User: What surface of the ribosomal processing cysteine protease Prp from Eubacterium does this minibinder cover?

Target: MINAIFVKKSDNIIGFEVSGHSDYSERGTDIYCASVSALVINTINSIEEFTDDEFESFADEEDGILGLNFKSNPSENSRLLVNSLELGLKYISDSCDGKYLKIKYKEV

Starting binder: SNRVTVTFNKGKDSPDERLRKRLELFLALFRGRAEEPYRALEALVRAGDMPRALAELRRIAREGVPGELEFNAASRATLAAHERAAQ

Modelled complex:
């Protein structure tokens, strides 16, 4: 099971992370792990390339964690990129009826 | 935990620092995967040999590692981000 968590404050997404491993196949050949990782990596790289926002990103192989926290309120462009990630992850989750990927929200 | 955290600040980071940070995150995500290609890249990054680390990343992205779908996809994304920033 992969869990995607979006951290919200006052209707703004201020951070996100994915964690865990899908049970679809072995990790190296798992299309859900690969698809989720590609979307998250692309989003992090896009925020870094297209905005001046300061953020920290974090990863841990043991728990399959990859995530990002904005250092301050995200810019309009960062919000759009994160909304695009949310949309893409929802699409993947819907395609497997939530079996391999679940979307969660945490209010702070 | 063995979590690696990297702070990105485009206004302060040089292109080589951005590549190092991207590679540090990539290596943290795939520790223990893809054996030789991973170890070769890790050793070059730890030595600070960024020209050779970039060359190794290009080789990995070009050739791929059999059975490492996620690793291969992430290596290509990391390379693409660097190549775009260098323009």
């Amino acid at each position: 099971m992969i869990n995607a968590i979006f951290v919200k404050k006052s209707d703004n997404i201020i951070g996100f992370e994915v964690s865990g491993h899908s049970d679809y196949s072995e990790r190296g050949t798992d299309i859900y792990c690969a698809s989720v990782s590609a979307l998250v990596i692309n989003t992090i790289n896009s925020i870094e390339e297209f905005t001046d926002d300061e953020f920290e990103s974090f990863a841990d192989e043991e728990d399959g964690i990859l995530g990002l926290n904005f250092k301050s309120n995200p810019s309009e462009n960062s919000r759009l990129l994160v909304n695009s990630l949310e949309l893409g992850l929802k699409y993947i989750s819907d395609s497997c009826d939530g079996k391999y990927l679940k979307i969660k929200y945490k209010e702070v | 935990s063995n979590r690696v955290t990297v702070t990105f600040n485009k206004g302060k980071d040089s292109p080589d620092e951005r590549l190092r940070k991207r590679l540090e995150l990539f290596l943290a995500l795939f520790r223990g995967r893809a054996e030789e290609p991973y170890r070769a890249l890790e050793a070059l990054v730890r030595a600070g040999d960024m020209p050779r680390a970039l060359a190794e990343l290009r080789r990995i992205a070009r050739e791929g590692v059999p059975g490492e779908l996620e690793f291969n996809a992430a290596s290509r994304a990391t390379l693409a981000a660097h190549e775009r920033a260098a323009q």

Expert: It covers an exposed strand edge, Prp's Phe55 to Ala59, and the neighboring helix, from about Cys33 to Glu49, with acidic loops around them. The binder's first strand pairs with that edge, while its first and fourth helices lie alongside. All structures and outcomes here are computed, not measured. Each candidate is compared with the parent, the best design so far.

User: What does Leu54Ile + Ala77Val do?

Expert: It is predicted to bind better and becomes the parent. In the binder's fourth helix, Ala77 only grazes the target, whereas valine packs against Prp's Ala38, Ile41 and Asn42. Filling that partly hydrophobic patch probably helps, though Ile54, which makes no lasting contact, could contribute too.

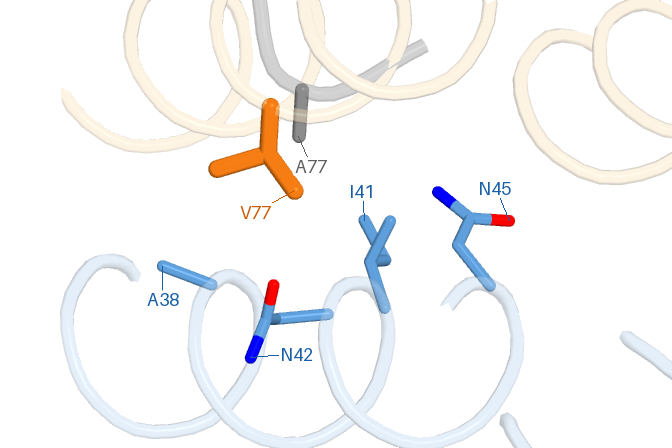
Ala77Val beside Prp's Ala38, Ile41, Asn42 and Asn45, with the old side chain gray, the new one orange and target residues blue. Throughout, dashed lines are the polar contacts of just the one model drawn; the discussion ignores those that don't recur across predictions.

User: And Arg31Pro + Glu35Pro + Ala73Val?

Expert: Computed binding goes down. Pro31 settles against Prp's Glu61 and Val73 against its Ala38, while position 35 stays off the interface. These contacts don't explain the loss; the prolines may strain the binder's backbone.

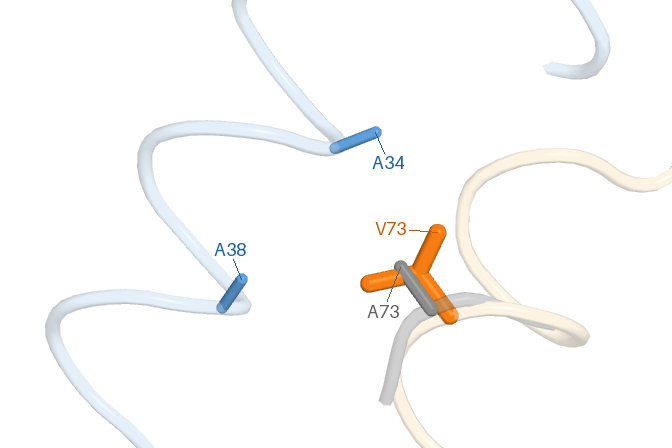
Ala73Val with Prp's Ala34 and Ala38.

User: What about Arg31Pro + Thr78Ser + His82Tyr?

Expert: That gives a large predicted loss. Pro31 again meets Prp's Glu61, but Ser78 gives up threonine's light touch on Prp's Ile41, and Tyr82 makes no steady contact. The binder's Glu70 also loses its salt bridge to Prp's Arg27, suggesting that the fourth helix shifts.

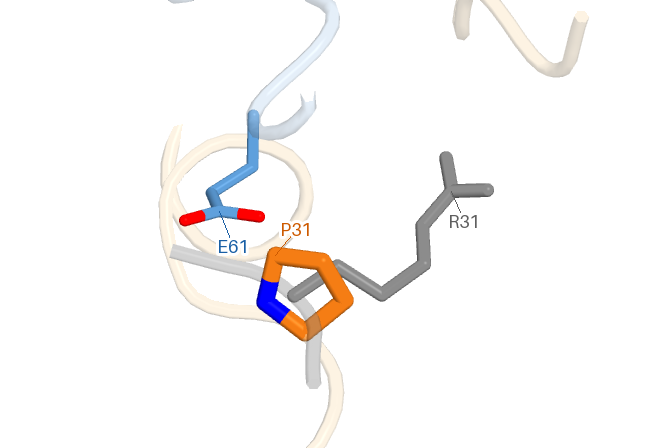
Arg31Pro with Prp's Glu61.

User: How does Arg22Trp + Leu25Pro + Arg84Tyr fare?

Expert: It is predicted to bind much worse. In the first helix, Trp22 trades a salt bridge with Prp's Glu48 for contacts with its Ile44 and Asn45. Pro25 loses leucine's packing on Prp's Ser57 to Ala59 and Leu66, and may kink the helix. Tyr84 lies against Prp's Phe50 instead of Glu49.

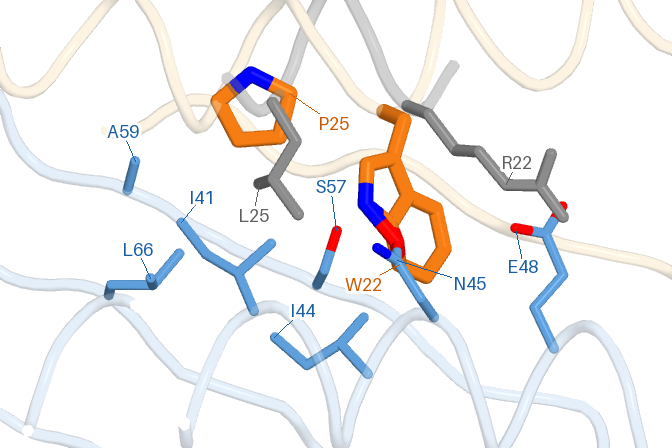
Arg22Trp + Leu25Pro with Prp's Ile44, Asn45, Glu48, Ser57 and Leu66.

User: Thr7Val + Ala28Glu + Ala74Met?

Expert: The predicted effect is strongly negative. Val7 keeps threonine's contact with Prp's Glu54, and Met74 gains packing on its Ser37 and Ile41. However, Glu28 puts a negative charge beside Prp's Asp60, where alanine was neutral, so repulsion is a plausible cause.

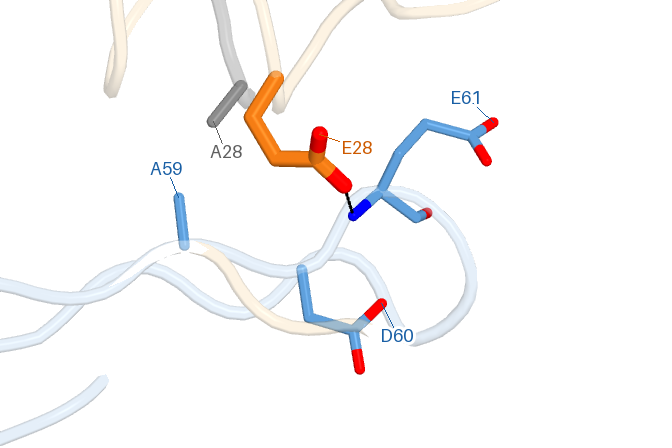
Ala28Glu with Prp's Ala59, Asp60 and Glu61.

User: What happens with Leu29Ala + Arg31Pro + Ala73Val?

Expert: Computed binding falls. Ala29 still touches Prp's Leu66 and adds a backbone hydrogen bond to its His21, while Pro31 and Val73 rest on its Glu61 and Ala34. But the binder's Ala28 and Leu69 lose backbone bonds to Prp's Glu61 and Gly28, which may outweigh the additions.

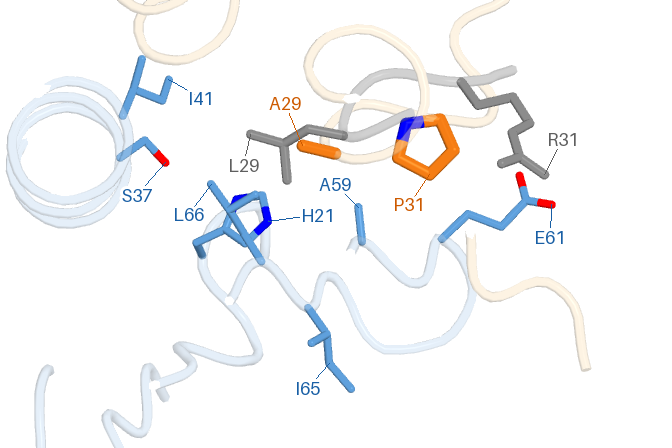
Leu29Ala + Arg31Pro with Prp's His21, Glu61 and Leu66.

User: And Leu25Met + Phe30Leu + Glu68Phe?

Expert: It is predicted to bind far worse. Met25 stays on the target strand but lacks leucine's contact with Prp's Leu66, perhaps fitting less snugly. Leu30 loses a faint contact with Prp's Glu61. Phe68 gains a backbone bond to Prp's Gly28, but the binder's Ala28 backbone bond and Glu70 salt bridge disappear.

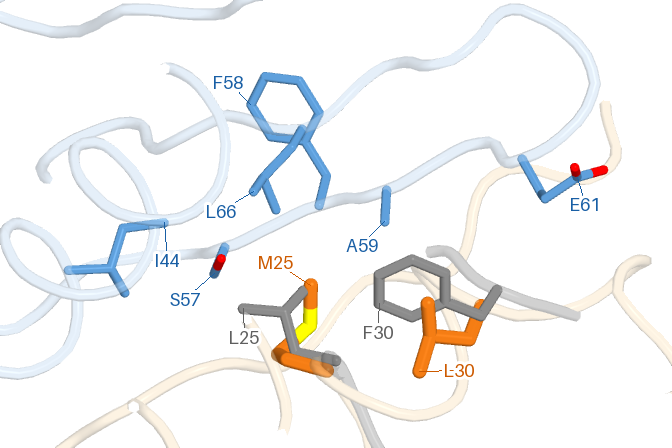
Leu25Met + Phe30Leu with Prp's Ser57, Phe58, Ala59, Glu61 and Leu66.

User: Arg3Ser + Arg22Pro + Leu25Asn?

Expert: The predicted loss is large, and the binder has no reliable placement, so new contacts can't be described. The substitutions remove Arg3's packing around Prp's Phe58, Arg22's salt bridge to its Glu48 and Leu25's hydrophobic bulk, probably too much support at once.

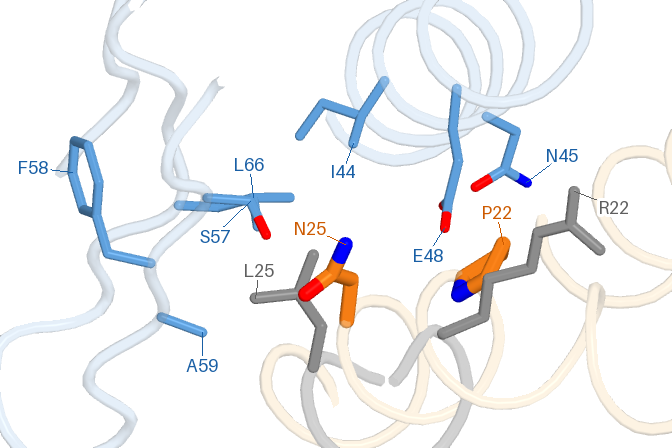
Leu25Asn + Arg22Pro with Prp's Glu48, Ser57, Phe58 and Leu66.

User: What does Arg31Pro + Gly67Asp do?

Expert: Computed binding drops sharply. Pro31 packs on Prp's Glu61, while Asp67 loses glycine's slight contact with its Gly28 and Thr29. The binder's Ala28 backbone bond and Glu70 salt bridge go too. Either loop substitution could be responsible.

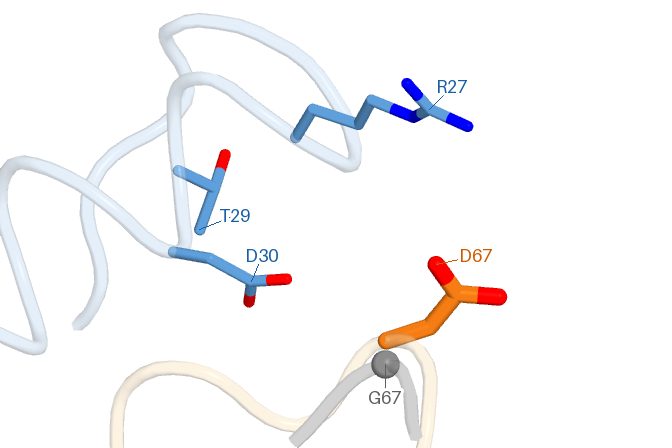
Gly67Asp with Prp's Arg27, Thr29 and Asp30.

User: How about Arg31Pro + Tyr38Arg?

Expert: The predicted effect is negative. Position 38 is off the interface before and after, and Pro31 meets Prp's Glu61 as usual. The contacts explain little, but every candidate with Pro31 has lost, casting suspicion on a rigid residue in that loop.

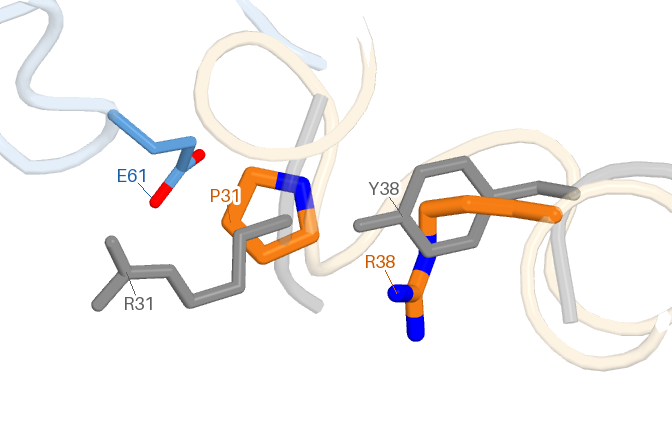
Arg31Pro + Tyr38Arg with Prp's Glu61.

User: Asn2His + Gly67Asp + Ala73Val?

Expert: This is a predicted gain, and it becomes the parent. The new residues only brush the target: His2 near Prp's Asp60, Asp67 near its Thr29 and Val73 near its Ala34 and Ala38. Elsewhere, the binder's Lys10 regains a salt bridge to Prp's Asp52. The cause is unclear, but Asp67 and Val73, previously seen only alongside Pro31, are evidently tolerated here.

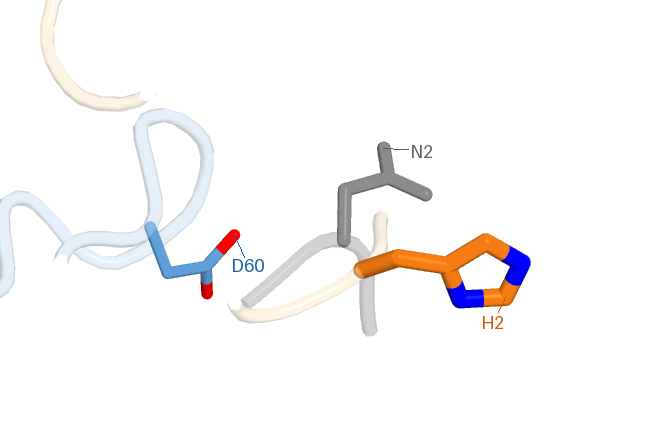
Asn2His with Prp's Asp60.

User: What about Arg3Lys + Val6Ala + Phe30Tyr?

Expert: It is predicted to bind worse. Lys3 keeps arginine's contact with Prp's Phe58 and adds Asp60, Ala6 retains the backbone bond to Prp's Ser57, and Tyr30 hydrogen-bonds to its Ser37. Yet the binder's Lys10 loses its salt bridge. Alanine suits strands less than valine does, so the pairing may loosen.

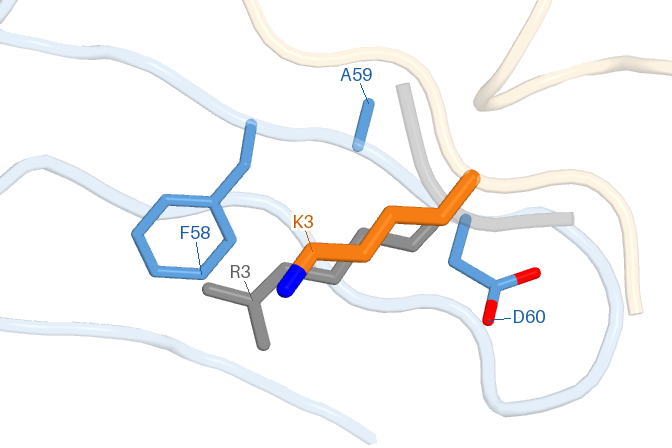
Arg3Lys with Prp's Phe58, Ala59 and Asp60.

User: And Arg31Gln + Arg33Lys + Ala85Phe?

Expert: Computed binding goes down steeply. Gln31 and Phe85 press more closely on Prp's Glu61 and Glu49, respectively. Lys33 loses arginine's packing on Prp's Arg27 and Glu61, which may matter more than escaping the like charge of Arg27.

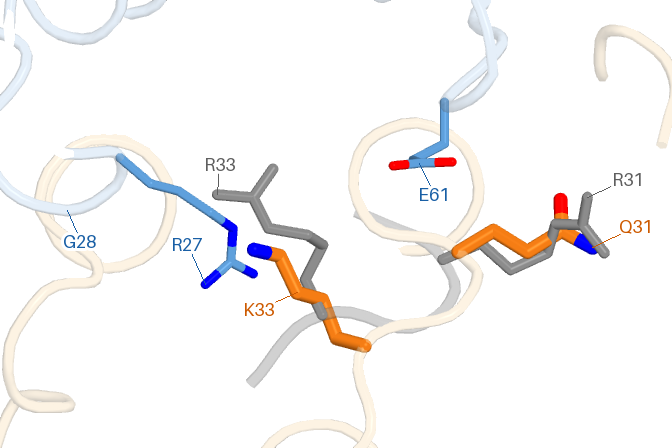
Arg33Lys + Arg31Gln with Prp's Arg27, Gly28 and Glu61.

User: Arg3Phe + Val73Met + Ala81Asn?

Expert: The predicted effect is positive, making this the parent. Phe3 extends the contact with Prp's Phe58 to its Asp60 and Ile65, an aromatic ring suiting that partly hydrophobic patch. Asn81 keeps alanine's packing and adds hydrogen bonds to Prp's Asn42 and Asn45, amide meeting amide. Met73, like valine, only skims the target. The binder's Arg22 also gains a salt bridge to Prp's Glu49. No substitution can take sole credit.

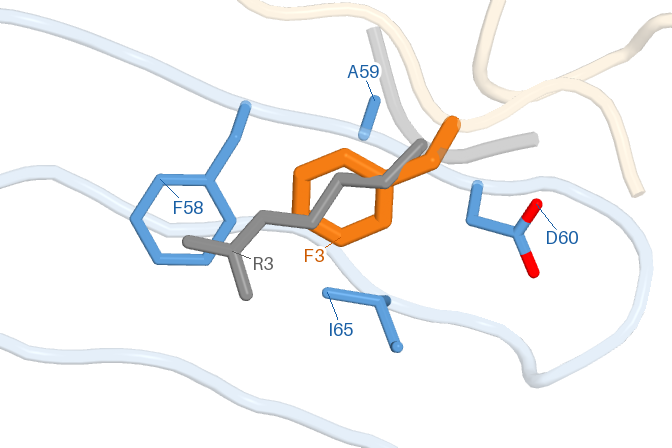
Arg3Phe with Prp's Phe58, Ala59, Asp60 and Ile65.

User: How does Thr5Leu + Arg18His fare?

Expert: It brings a large predicted loss. Leu5 sits on Prp's Glu56 as threonine did. In the first helix, His18 still touches Prp's Glu48 but lacks arginine's salt bridges to Glu48 and Glu49. Histidine is shorter and mostly neutral, probably a poor match for those acids.

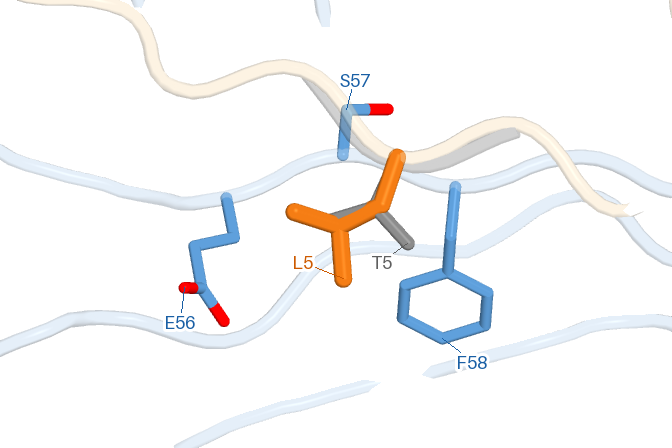
Thr5Leu with Prp's Glu56, Ser57 and Phe58.

User: What about Thr7Glu + Ala85His?

Expert: It is predicted to bind much worse. Glu7 turns a glancing contact into a salt bridge with Prp's Lys71, and His85 adds a hydrogen bond to its Glu49. However, the binder's Lys10 loses its bridge to Prp's Asp52, and its Asn81 loses the bond to Prp's Asn42. The new pairings may come at the expense of better ones.

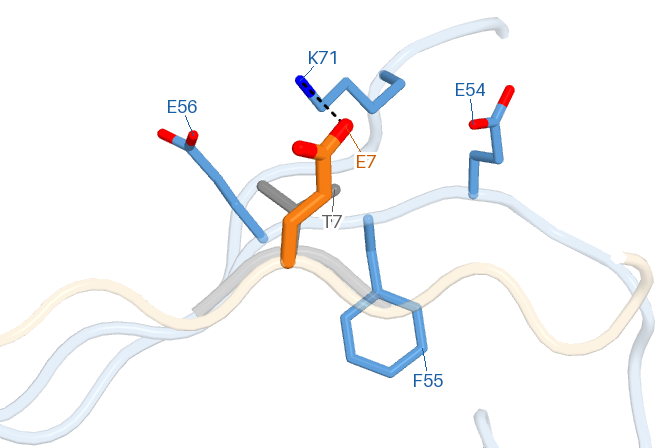
Thr7Glu with Prp's Glu54, Phe55, Glu56 and Lys71.

User: Asn9Thr + Arg22Tyr + Ala85Glu?

Expert: Computed binding falls a long way. Thr9 gains a hydrogen bond to Prp's Glu54, but Tyr22 offers only neutral contacts where arginine bridged to Prp's Glu48 and Glu49. Glu85 also sets an acid beside that Glu49. Both probably spoil the charge match.

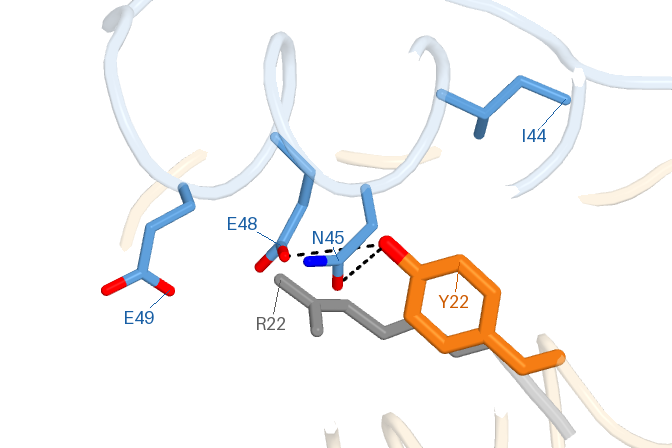
Arg22Tyr with Prp's Ile44, Asn45, Glu48 and Glu49.

User: And Ser1Asn + Phe8Lys + Asn9Arg?

Expert: The predicted effect is negative. Asn1 loses serine's hydrogen bond to Prp's Asp60. Lys8 keeps the strand pairing but not phenylalanine's packing on Prp's Ser57, and Arg9 only grazes its Glu54. The binder's Lys10 also slips off Prp's Asp52, suggesting that positive charge needs the right placement.

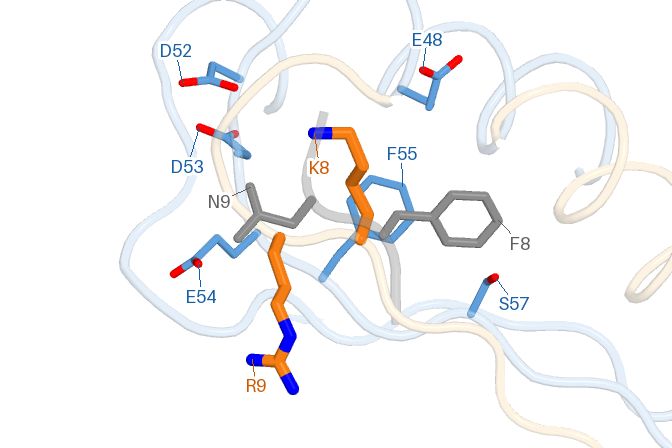
Phe8Lys + Asn9Arg with Prp's Glu48, Asp52, Glu54, Phe55 and Ser57.

User: Which design comes out best overall?

Expert: The one carrying Asn2His + Arg3Phe + Leu54Ile + Gly67Asp + Ala73Met + Ala77Val + Ala81Asn. It is predicted to bind far better than the start, with a confidently modelled interface.

Final binder: SHFVTVTFNKGKDSPDERLRKRLELFLALFRGRAEEPYRALEALVRAGDMPRAIAELRRIAREGVPDELEFNMASRVTLANHERAAQ

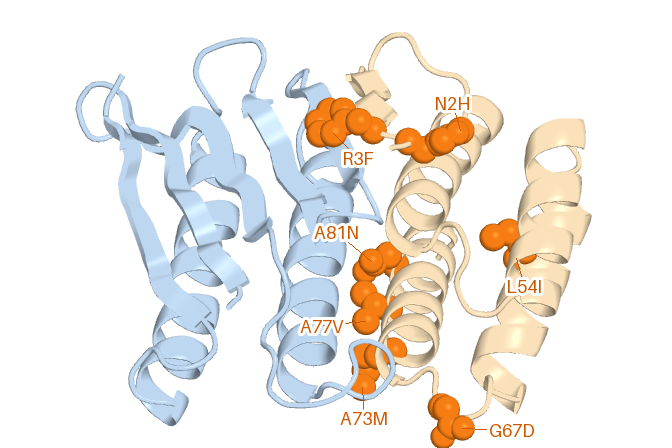
The final complex, with Prp pale blue, the binder pale orange and side chains that differ from the start as orange spheres.

User: So what does this target want from a binder?

Expert: The predictions favor a strand pairing through binder positions 4, 6 and 8, supported by hydrophobic side chains: Phe3 on Prp's Phe58 and Ile65, Phe8 on its Phe55, and Leu25 and Leu29 on its Leu66. Along the target helix, they favor the binder's Leu69 and Glu70 at one end, a compact hydrophobic Val77 against Prp's Ile41, and a polar Asn81 facing its asparagines. Long, positive side chains suit the acidic patch: Arg18 and Arg22 for Prp's Glu48 and Glu49, and Lys10 for its Asp52.

Because the substitutions come in groups, individual preferences remain inferences. The predictions disfavor proline at binder positions 22, 25 and 31, replacing Arg18, Arg22 or Leu25, and putting acids beside Prp's Asp60 or Glu49. They also disfavor adding a contact at the cost of established backbone bonds and salt bridges.